User: The target is ribosomal RNA large subunit methyltransferase H from Maricaulis maris.

Target sequence: MRLRVAALGRIKSGPERTLVDDYLDRGTATGRAIGLGPFAESEIDTRSLKSSSDESRALAAGLDPGARIVLLDERGKALNSRQLARQIGQWRDEGCREAVFCIGGADGHDRSQLPQPDLMLSFGPAVFPHKLVRVMLAEQLYRAVSILAGTPYHRD

Starting minibinder: SGRMRPYLEEEDLDLLRAFEASDASGAEGIRLHMRLLARALTNQIRRLAALRAAGEPEEAMREFERGMDVFWDELMEAQQRAAELARQ

Computed backbone of the complex, before any changes:
């Protein structure tokens, strides 16, 4: 099952770019033996997008039929790392081809412009810098695959 | 709260004092706890980024990656408790 981070805006360079790429690459390597990956990122250029509706339509345009859709939303479910890993493992075992984790803009998602999500996922209170949310999501996806693979990255 | 201290900056110490003076089971105490955990996570990622930019070995970064695991789970638990309290 492919995993993809769909995000508004580009991280062109710098340490956050490096960290996101590293976690996605490590997730791809670890997931290969357990039917997970590749781990990828799609960035949506927001320079011509003027509303949350425009942003949500752009996210929706990149979603394949039958993909599991996760929306990051502060009012979503608060899952710990093992709970997130269990959800990812269940979708893999159901034969899903892709899970897409959607990071919205400052005003969140316009649900009227998106398919019904399979999960609304919380990343805590909306106090994190935008680039850090992407790093944190990439790390949590790598942590989830490490839990499922039984590698020593995650500690209870 | 002592587990967070290595991951807090000087600007976070007023927030830490406010949390330590709060009722940890009350709505304000939980809110302050979530803010501290969010600060600790932010500082860990910025420290990881600095170590990566300096070309430090992977072992040096694992300390902060371990902290992300602990503080992430605590943040999610605190958010669950806040949601439960709001329904009462």
């Amino acid at each position: 099952m492919r995993l993809r981070v769909a995000a508004l805006g580009r991280i062109k360079s710098g340490p956050e770019r490096t960290l996101v790429d590293d976690y996605l690459d490590r997730g791809t390597a670890t997931g290969r033996a357990i039917g997970l990956g590749p781990f990828a990122e799609s960035e949506i250029d927001t320079r011509s997008l003027k509303s949350s509706s425009d942003e949500s339509r752009a996210l929706a345009a990149g979603l394949d039929p039958g993909a599991r859709i996760v929306l990051l939303d502060e009012r979503g479910k608060a899952l710990n790392s093992r709970q997130l890993a269990r959800q990812i493992g269940q979708w893999r075992d159901e034969g899903c081809r892709e899970a897409v984790f959607c990071i919205g803009g400052a005003d969140g998602h316009d649900r009227s412009q998106l398919p019904q999500p399979d999960l609304m996922l919380s990343f805590g209170p909306a106090v994190f810098p935008h680039k850090l949310v992407r790093v944190m999501l990439a790390e949590q996806l790598y942590r989830a695959v490490s839990i499922l693979a039984g590698t020593p990255y995650h500690r209870d | 709260s002592g587990r967070m201290r290595p991951y807090l900056e000087e600007e976070d110490l007023d927030l830490l004092r406010a949390f330590e003076a709060s009722d940890a089971s009350g709505a304000e105490g939980i809110r302050l706890h979530m803010r501290l955990l969010a600060r600790a996570l932010t500082n860990q990622i910025r420290r990881l980024a600095a170590l990566r930019a300096a070309g430090e070995p992977e072992e040096a970064m694992r300390e902060f990656e371990r902290g992300m695991d602990v503080f992430w789970d605590e943040l999610m638990e605190a958010q669950q408790r806040a949601a439960e309290l709001a329904r009462q």

Reply: All structures and outcomes here are computed predictions, untested by experiment.

User: In the first trial, is the binder likely to gain or lose affinity with I45L and W72Q?

Reply: It is predicted to lose a great deal. Originally, I45 on binder helix 3 rests against target L132, V135 and M136, while W72 on helix 4 meets target F123, M136 and Q140, hydrogen-bonding to the last. The variant has no reliable pose. Glutamine probably cannot replace the large indole surface, though leucine's different branching may also matter. The starting design remains the incumbent, the best so far.

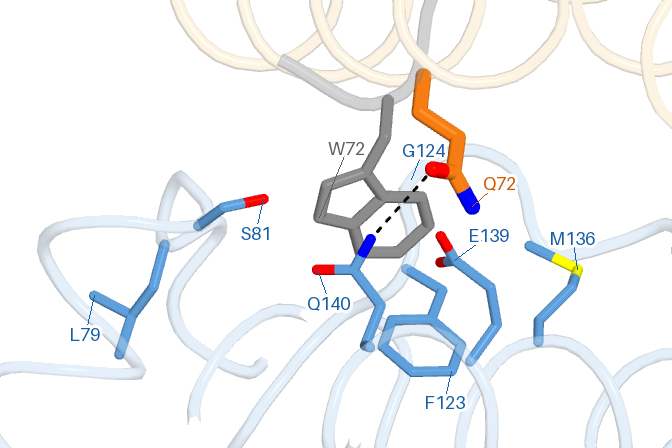
W72Q near target F123, M136 and Q140, with the old side chain gray, the new one orange and target residues blue. Only one of the repeated predictions is pictured each time, with dashes for its possible hydrogen bonds; the description keeps to bonds found in a majority of the models.

User: Can I order P6A with F19Y without worrying about losing binding?

Reply: Going by the prediction, yes: binding improves. Neither position, on binder helices 1 and 2, steadily touches the target before or after, so any effect is presumably indirect. Elsewhere, binder L41 gains target M136 and binder L48 gains target Y23, while binder R52 loses its salt bridge to target D22. Both substitutions enter the incumbent.

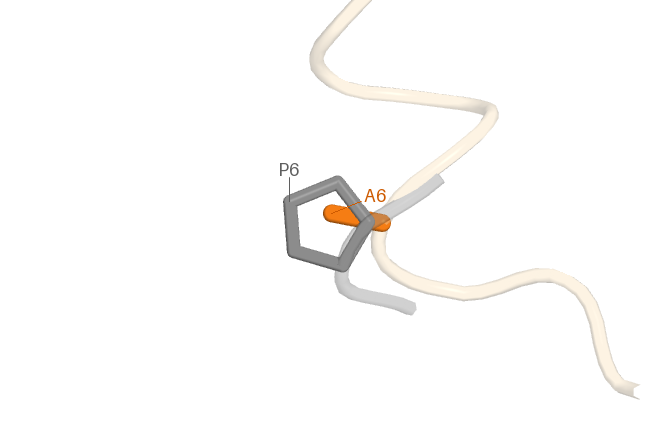
P6A, with no target residue close enough to draw.

User: What happens to binding with A6P and L48F?

Reply: It is predicted to go down. The restored proline makes no steady target contact. On binder helix 3, L48 touches target L19 and Y23, whereas the bulkier F48 touches P15 and L19. Binder F64 picks up target Y23, but binder L41, I45 and A49 lose contacts. Either substitution could be responsible, and neither is kept.

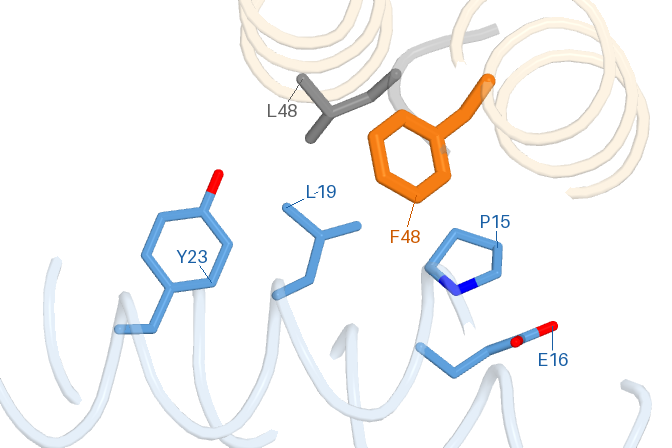
L48F beside target P15, L19 and Y23.

User: Gain, loss or no change from M76Y and Q80H?

Reply: A large predicted loss. On binder helix 4, M76 lies against target A78, L79, N80 and F123. Tyrosine hydrogen-bonds to target Q83 but misses F123. Binder Q80 hydrogen-bonds to target Q83 and the A78 backbone, while histidine only grazes A78. The binder shifts, suggesting that rigid rings fit these target loops less well than flexible chains.

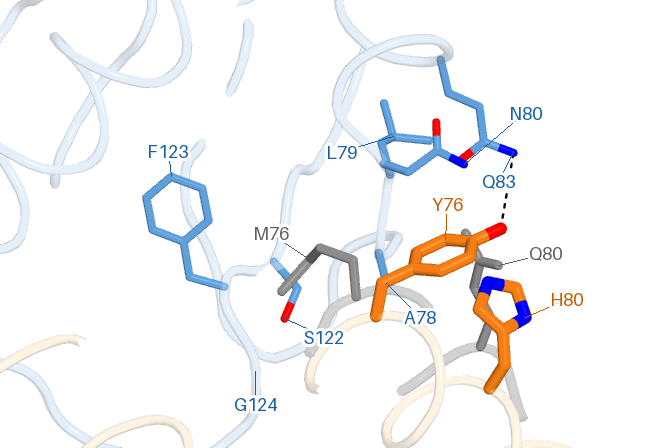
M76Y and Q80H near target A78, L79, N80, Q83 and F123.

User: Good or bad for binding: R52Q with D73P?

Reply: Very bad, by the prediction. At binder position 52, glutamine keeps arginine's contact with target P15 but loses T18. Binder D73 touches target N80 and hydrogen-bonds to S81; proline does neither, and the pose moves. Proline lacks a backbone NH and may distort helix 4, making it the likelier culprit, though it is not tested alone.

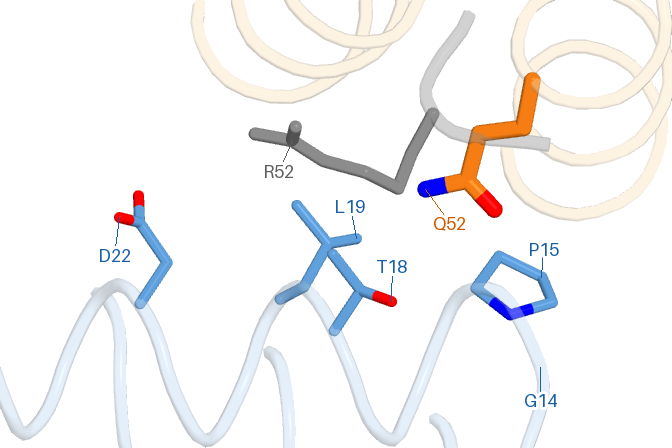
R52Q near target P15 and T18.

User: Assess whether the A49I, W72E variant is likely to gain or lose affinity.

Reply: A heavy loss is predicted, with no dependable pose. In the incumbent, binder A49 sits against target P15, where isoleucine may be too bulky. Binder W72 contacts target F123 and Q140, hydrogen-bonding to Q140 and the L79 backbone. Glutamate offers neither the ring nor its hydrogen-bond donor.

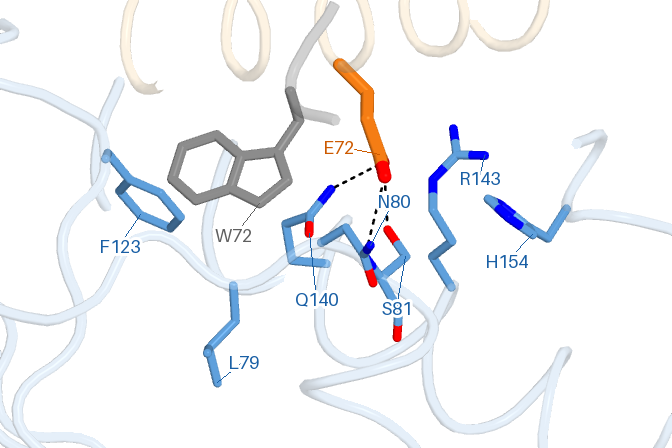
W72E near target L79, F123 and Q140.

User: Can I order E10D with R66E and expect binding to hold?

Reply: No, predicted binding drops. Binder position 10 has no steady target contact either way. On helix 4, R66 has none either, while E66 forms a salt bridge with target R155. However, binder L41 and L48 lose target M136 and Y23. The cause is unclear, but a new salt bridge does not guarantee a gain.

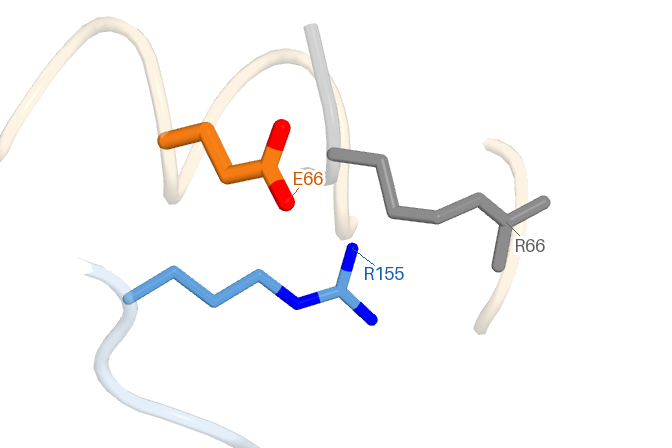
R66E near target R155, with the old binder overlaid on the new pose.

User: What happens to binding in the E65R, E77K variant?

Reply: It is expected to fall sharply. On binder helix 4, E65 forms a salt bridge with target R26, hydrogen-bonds to Y23 and touches Y153. Arginine keeps only the Y153 contact and puts a positive charge near R26. Binder E77's hydrogen bond to target N80 also disappears with lysine. Repulsion and lost polar bonds plausibly both contribute.

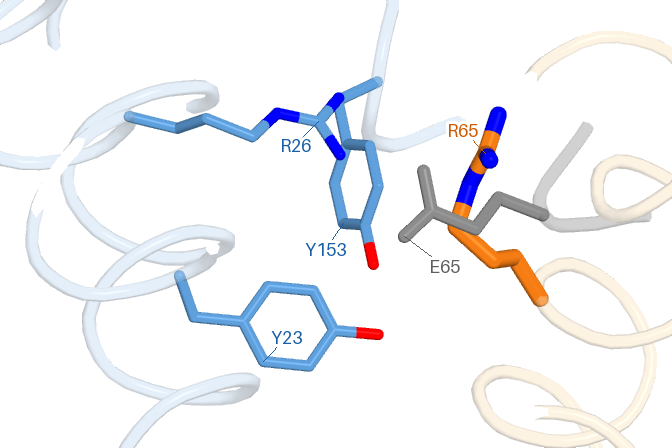
E65R near target Y23, R26 and Y153.

User: Gain, loss or no change from R62Q and W72R?

Reply: A large loss, as modelled. Binder R62 pairs with target D22, though it also lies near the like-charged R26; glutamine merely brushes target Y153. Binder R72 keeps tryptophan's hydrogen bond to the target L79 backbone, but loses F123 and the hydrogen bond to Q140. Glutamine, glutamate and arginine at 72 all accompany large predicted losses, suggesting the ring matters, although each has a companion substitution.

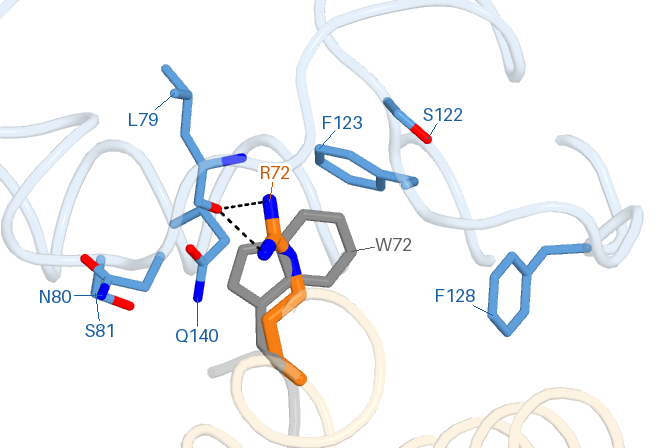
W72R near target L79, F123 and Q140.

User: Good or bad for binding: L48F with L51K?

Reply: Good, according to the prediction. Binder F48 contacts target T18 and L19, in place of leucine's L19 and Y23. Position 51, also on helix 3, makes no steady target contact with either side chain. The binder resettles, bringing its L37 onto target F128, L41 onto L132 and I45 onto P15. Since L48F fares worse alongside A6P, its value seems to depend on context. This pair joins the incumbent.

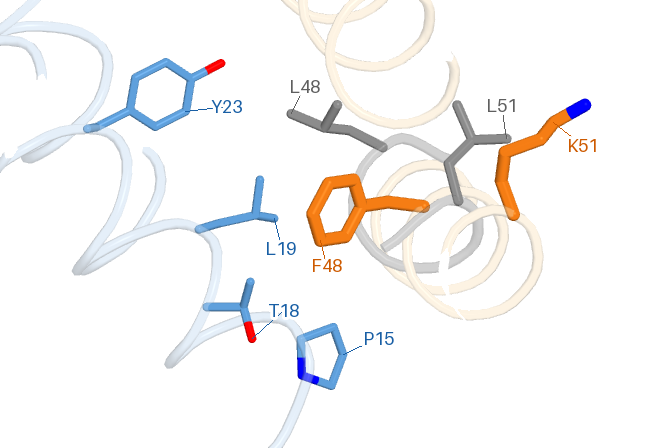
L48F and L51K near target P15, T18, L19 and Y23.

User: Is the A40M, F71L variant likely to gain or lose affinity?

Reply: It is predicted to lose a lot. Binder position 40, on helix 3, has no steady target contact before or after. On helix 4, F71 rests on target F128 and M136, and leucine holds neither. The pose shifts, undoing the new contacts of binder L37 and L41. Either the missing ring or methionine's added bulk might be involved.

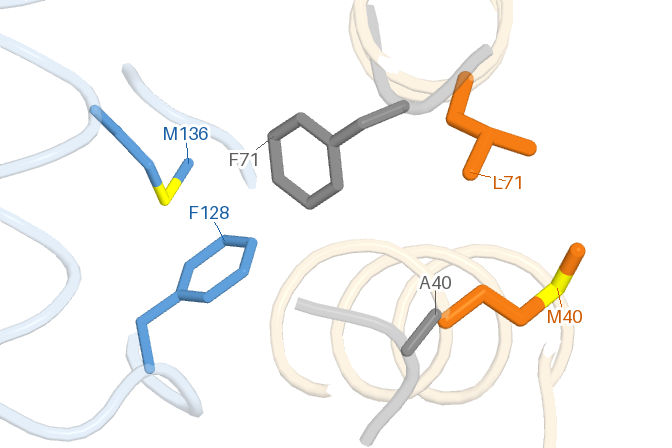
F71L and A40M near target F128 and M136.

User: Can I order A38Y with Q79K without risking binding?

Reply: Yes, predicted binding holds about steady. On binder helix 3, Y38 extends alanine's contact with target F128 to P129 and L132. On helix 4, K79 preserves glutamine's contacts with target A78 and G124 and its hydrogen bond to the S122 backbone, and adds F123. The extra contact brings no clear benefit, so the incumbent stays.

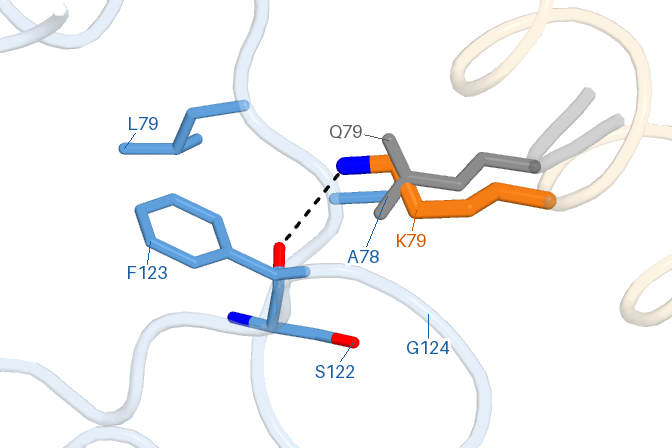
Q79K near target A78, S122, F123 and G124.

User: What happens to binding with R35K and F71V?

Reply: It is predicted to stay about level. Binder R35 only skims target V127, and lysine has no steady contact. Binder V71 gives up target F128 and M136, while binder M34 gains F128 and G124. Valine loses the same contacts as leucine, so the missing ring alone does not explain the A40M, F71L result.

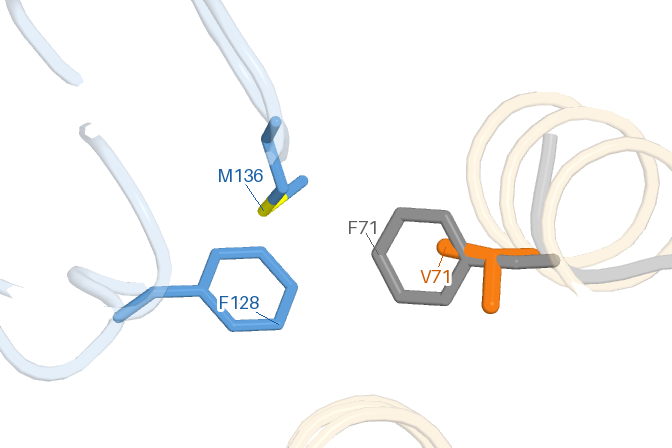
F71V near target F128 and M136.

User: Gain, loss or no change from L37M and R52W?

Reply: Essentially no predicted change. On binder helix 3, M37 touches target F128 as leucine does, a like-for-like hydrophobic exchange. W52 touches target T18 as arginine does, suggesting this contact needs no positive charge.

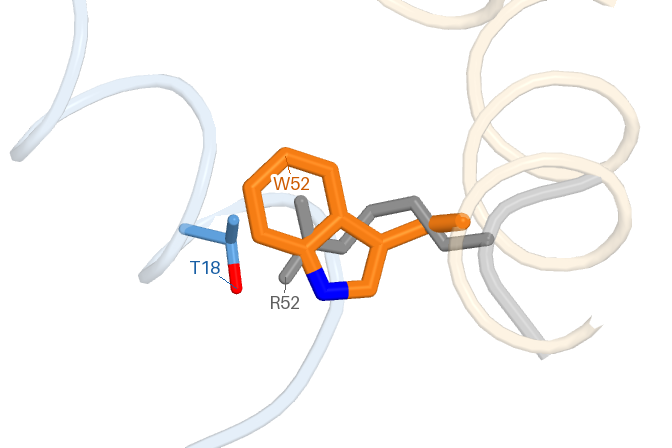
R52W beside target T18.

User: Good or bad for binding: A38E with F71Y?

Reply: Neither, in the prediction. Binder E38 keeps target F128 and adds P129, presumably through its nonpolar stem. Binder Y71 keeps target M136 but loses F128, as do binder L37 and L75. Binder M34 reaches F128 and may compensate.

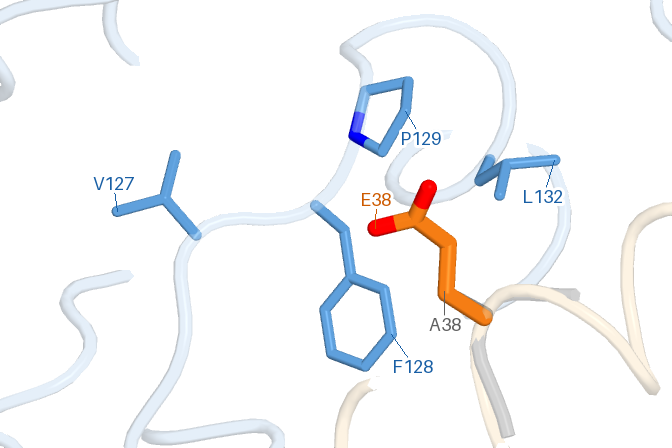
A38E near target F128 and P129.

User: Assess whether the M34E, E65H variant is likely to gain or lose affinity.

Reply: Likely neither; predicted affinity holds. Binder E34 touches target P125 just as methionine does. In this incumbent, binder E65 contacts only target Y153, and histidine keeps that and hydrogen-bonds to its backbone. With the salt bridge to target R26 already absent, the acid appears dispensable.

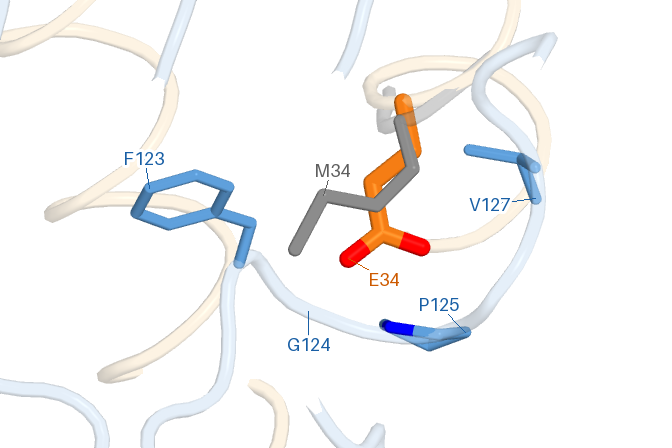
M34E near target P125 and V127.

User: Can I order F48E with R52E without worrying about binding?

Reply: Yes, binding is predicted to stay much the same. Binder E48 retains target L19 but loses T18, which binder E52 hardly reaches. Binder M61 and F64 also lose target D22 and V135, respectively. The contacts do not explain this tolerance, but the ring at 48 seems inessential.

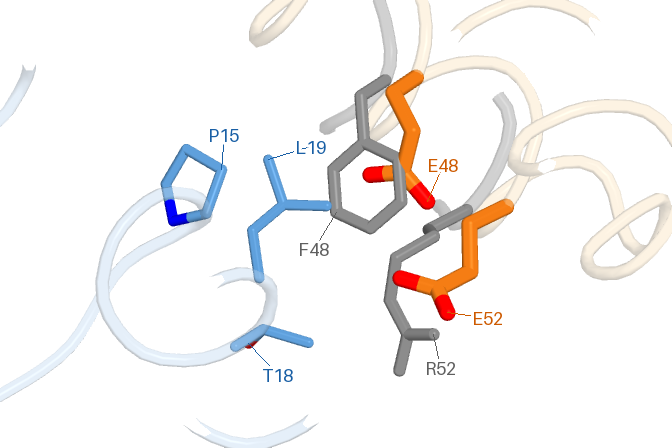
F48E and R52E near target P15, T18 and L19.

User: What happens to binding in the L13E, A78V variant?

Reply: It is expected to stay roughly where it is. Neither position, on binder helices 2 and 4, steadily contacts the target before or after, which probably explains the tolerance. The incumbent is unchanged.

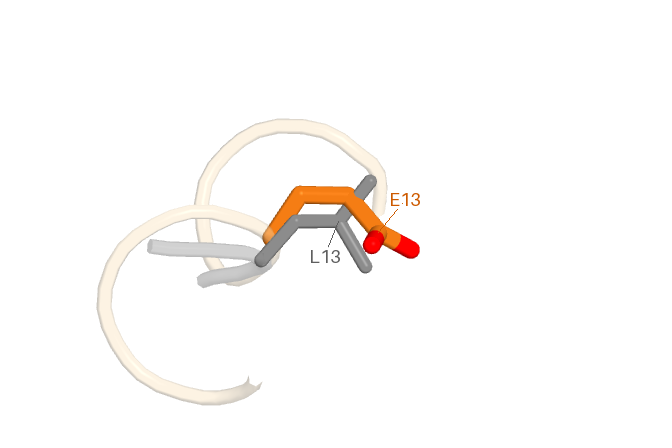
L13E, with no target residue near enough to show.

User: Which design is best overall, and what does this target want?

Reply: The best carries P6A, F19Y, L48F and L51K, and is predicted to bind far better than the start, with a confidently modelled interface.

Final sequence: SGRMRAYLEEEDLDLLRAYEASDASGAEGIRLHMRLLARALTNQIRRFAAKRAAGEPEEAMREFERGMDVFWDELMEAQQRAAELARQ

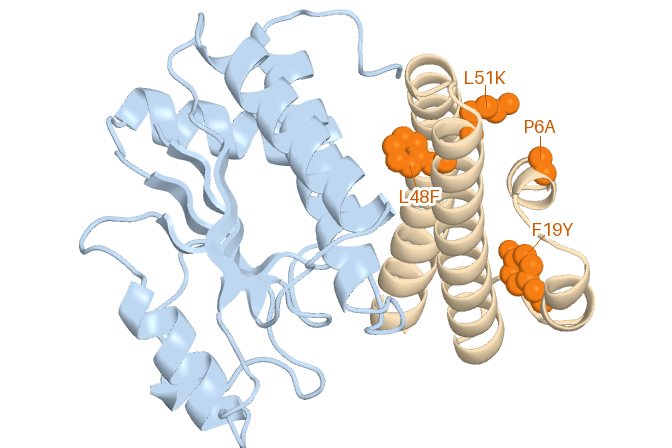
The final complex, with the target pale blue, the binder pale orange and side chains that differ from the start as orange spheres.

The predictions favor a largely hydrophobic face on binder helices 3 and 4. Binder L37, L41 and L75 cover target F128, L132 and M136, while binder I45, F48, M61 and F64 surround target L19. The strongest case is for tryptophan at binder 72, against target F123, M136 and Q140, with a hydrogen bond to E139. Around it, the design keeps flexible M76 beside target N80, acidic D69 paired with target R143, and Q79 bonded to the target S122 backbone.

Binder positions 34, 38, 48, 52 and 79 accept quite different side chains without a predicted gain, and 71 tolerates valine or tyrosine. Since all substitutions come in pairs, the warnings are inferences: the predictions favor avoiding polar replacements for binder W72, proline at 73, rings at 76 and 80 together, and arginine at 65 facing target R26.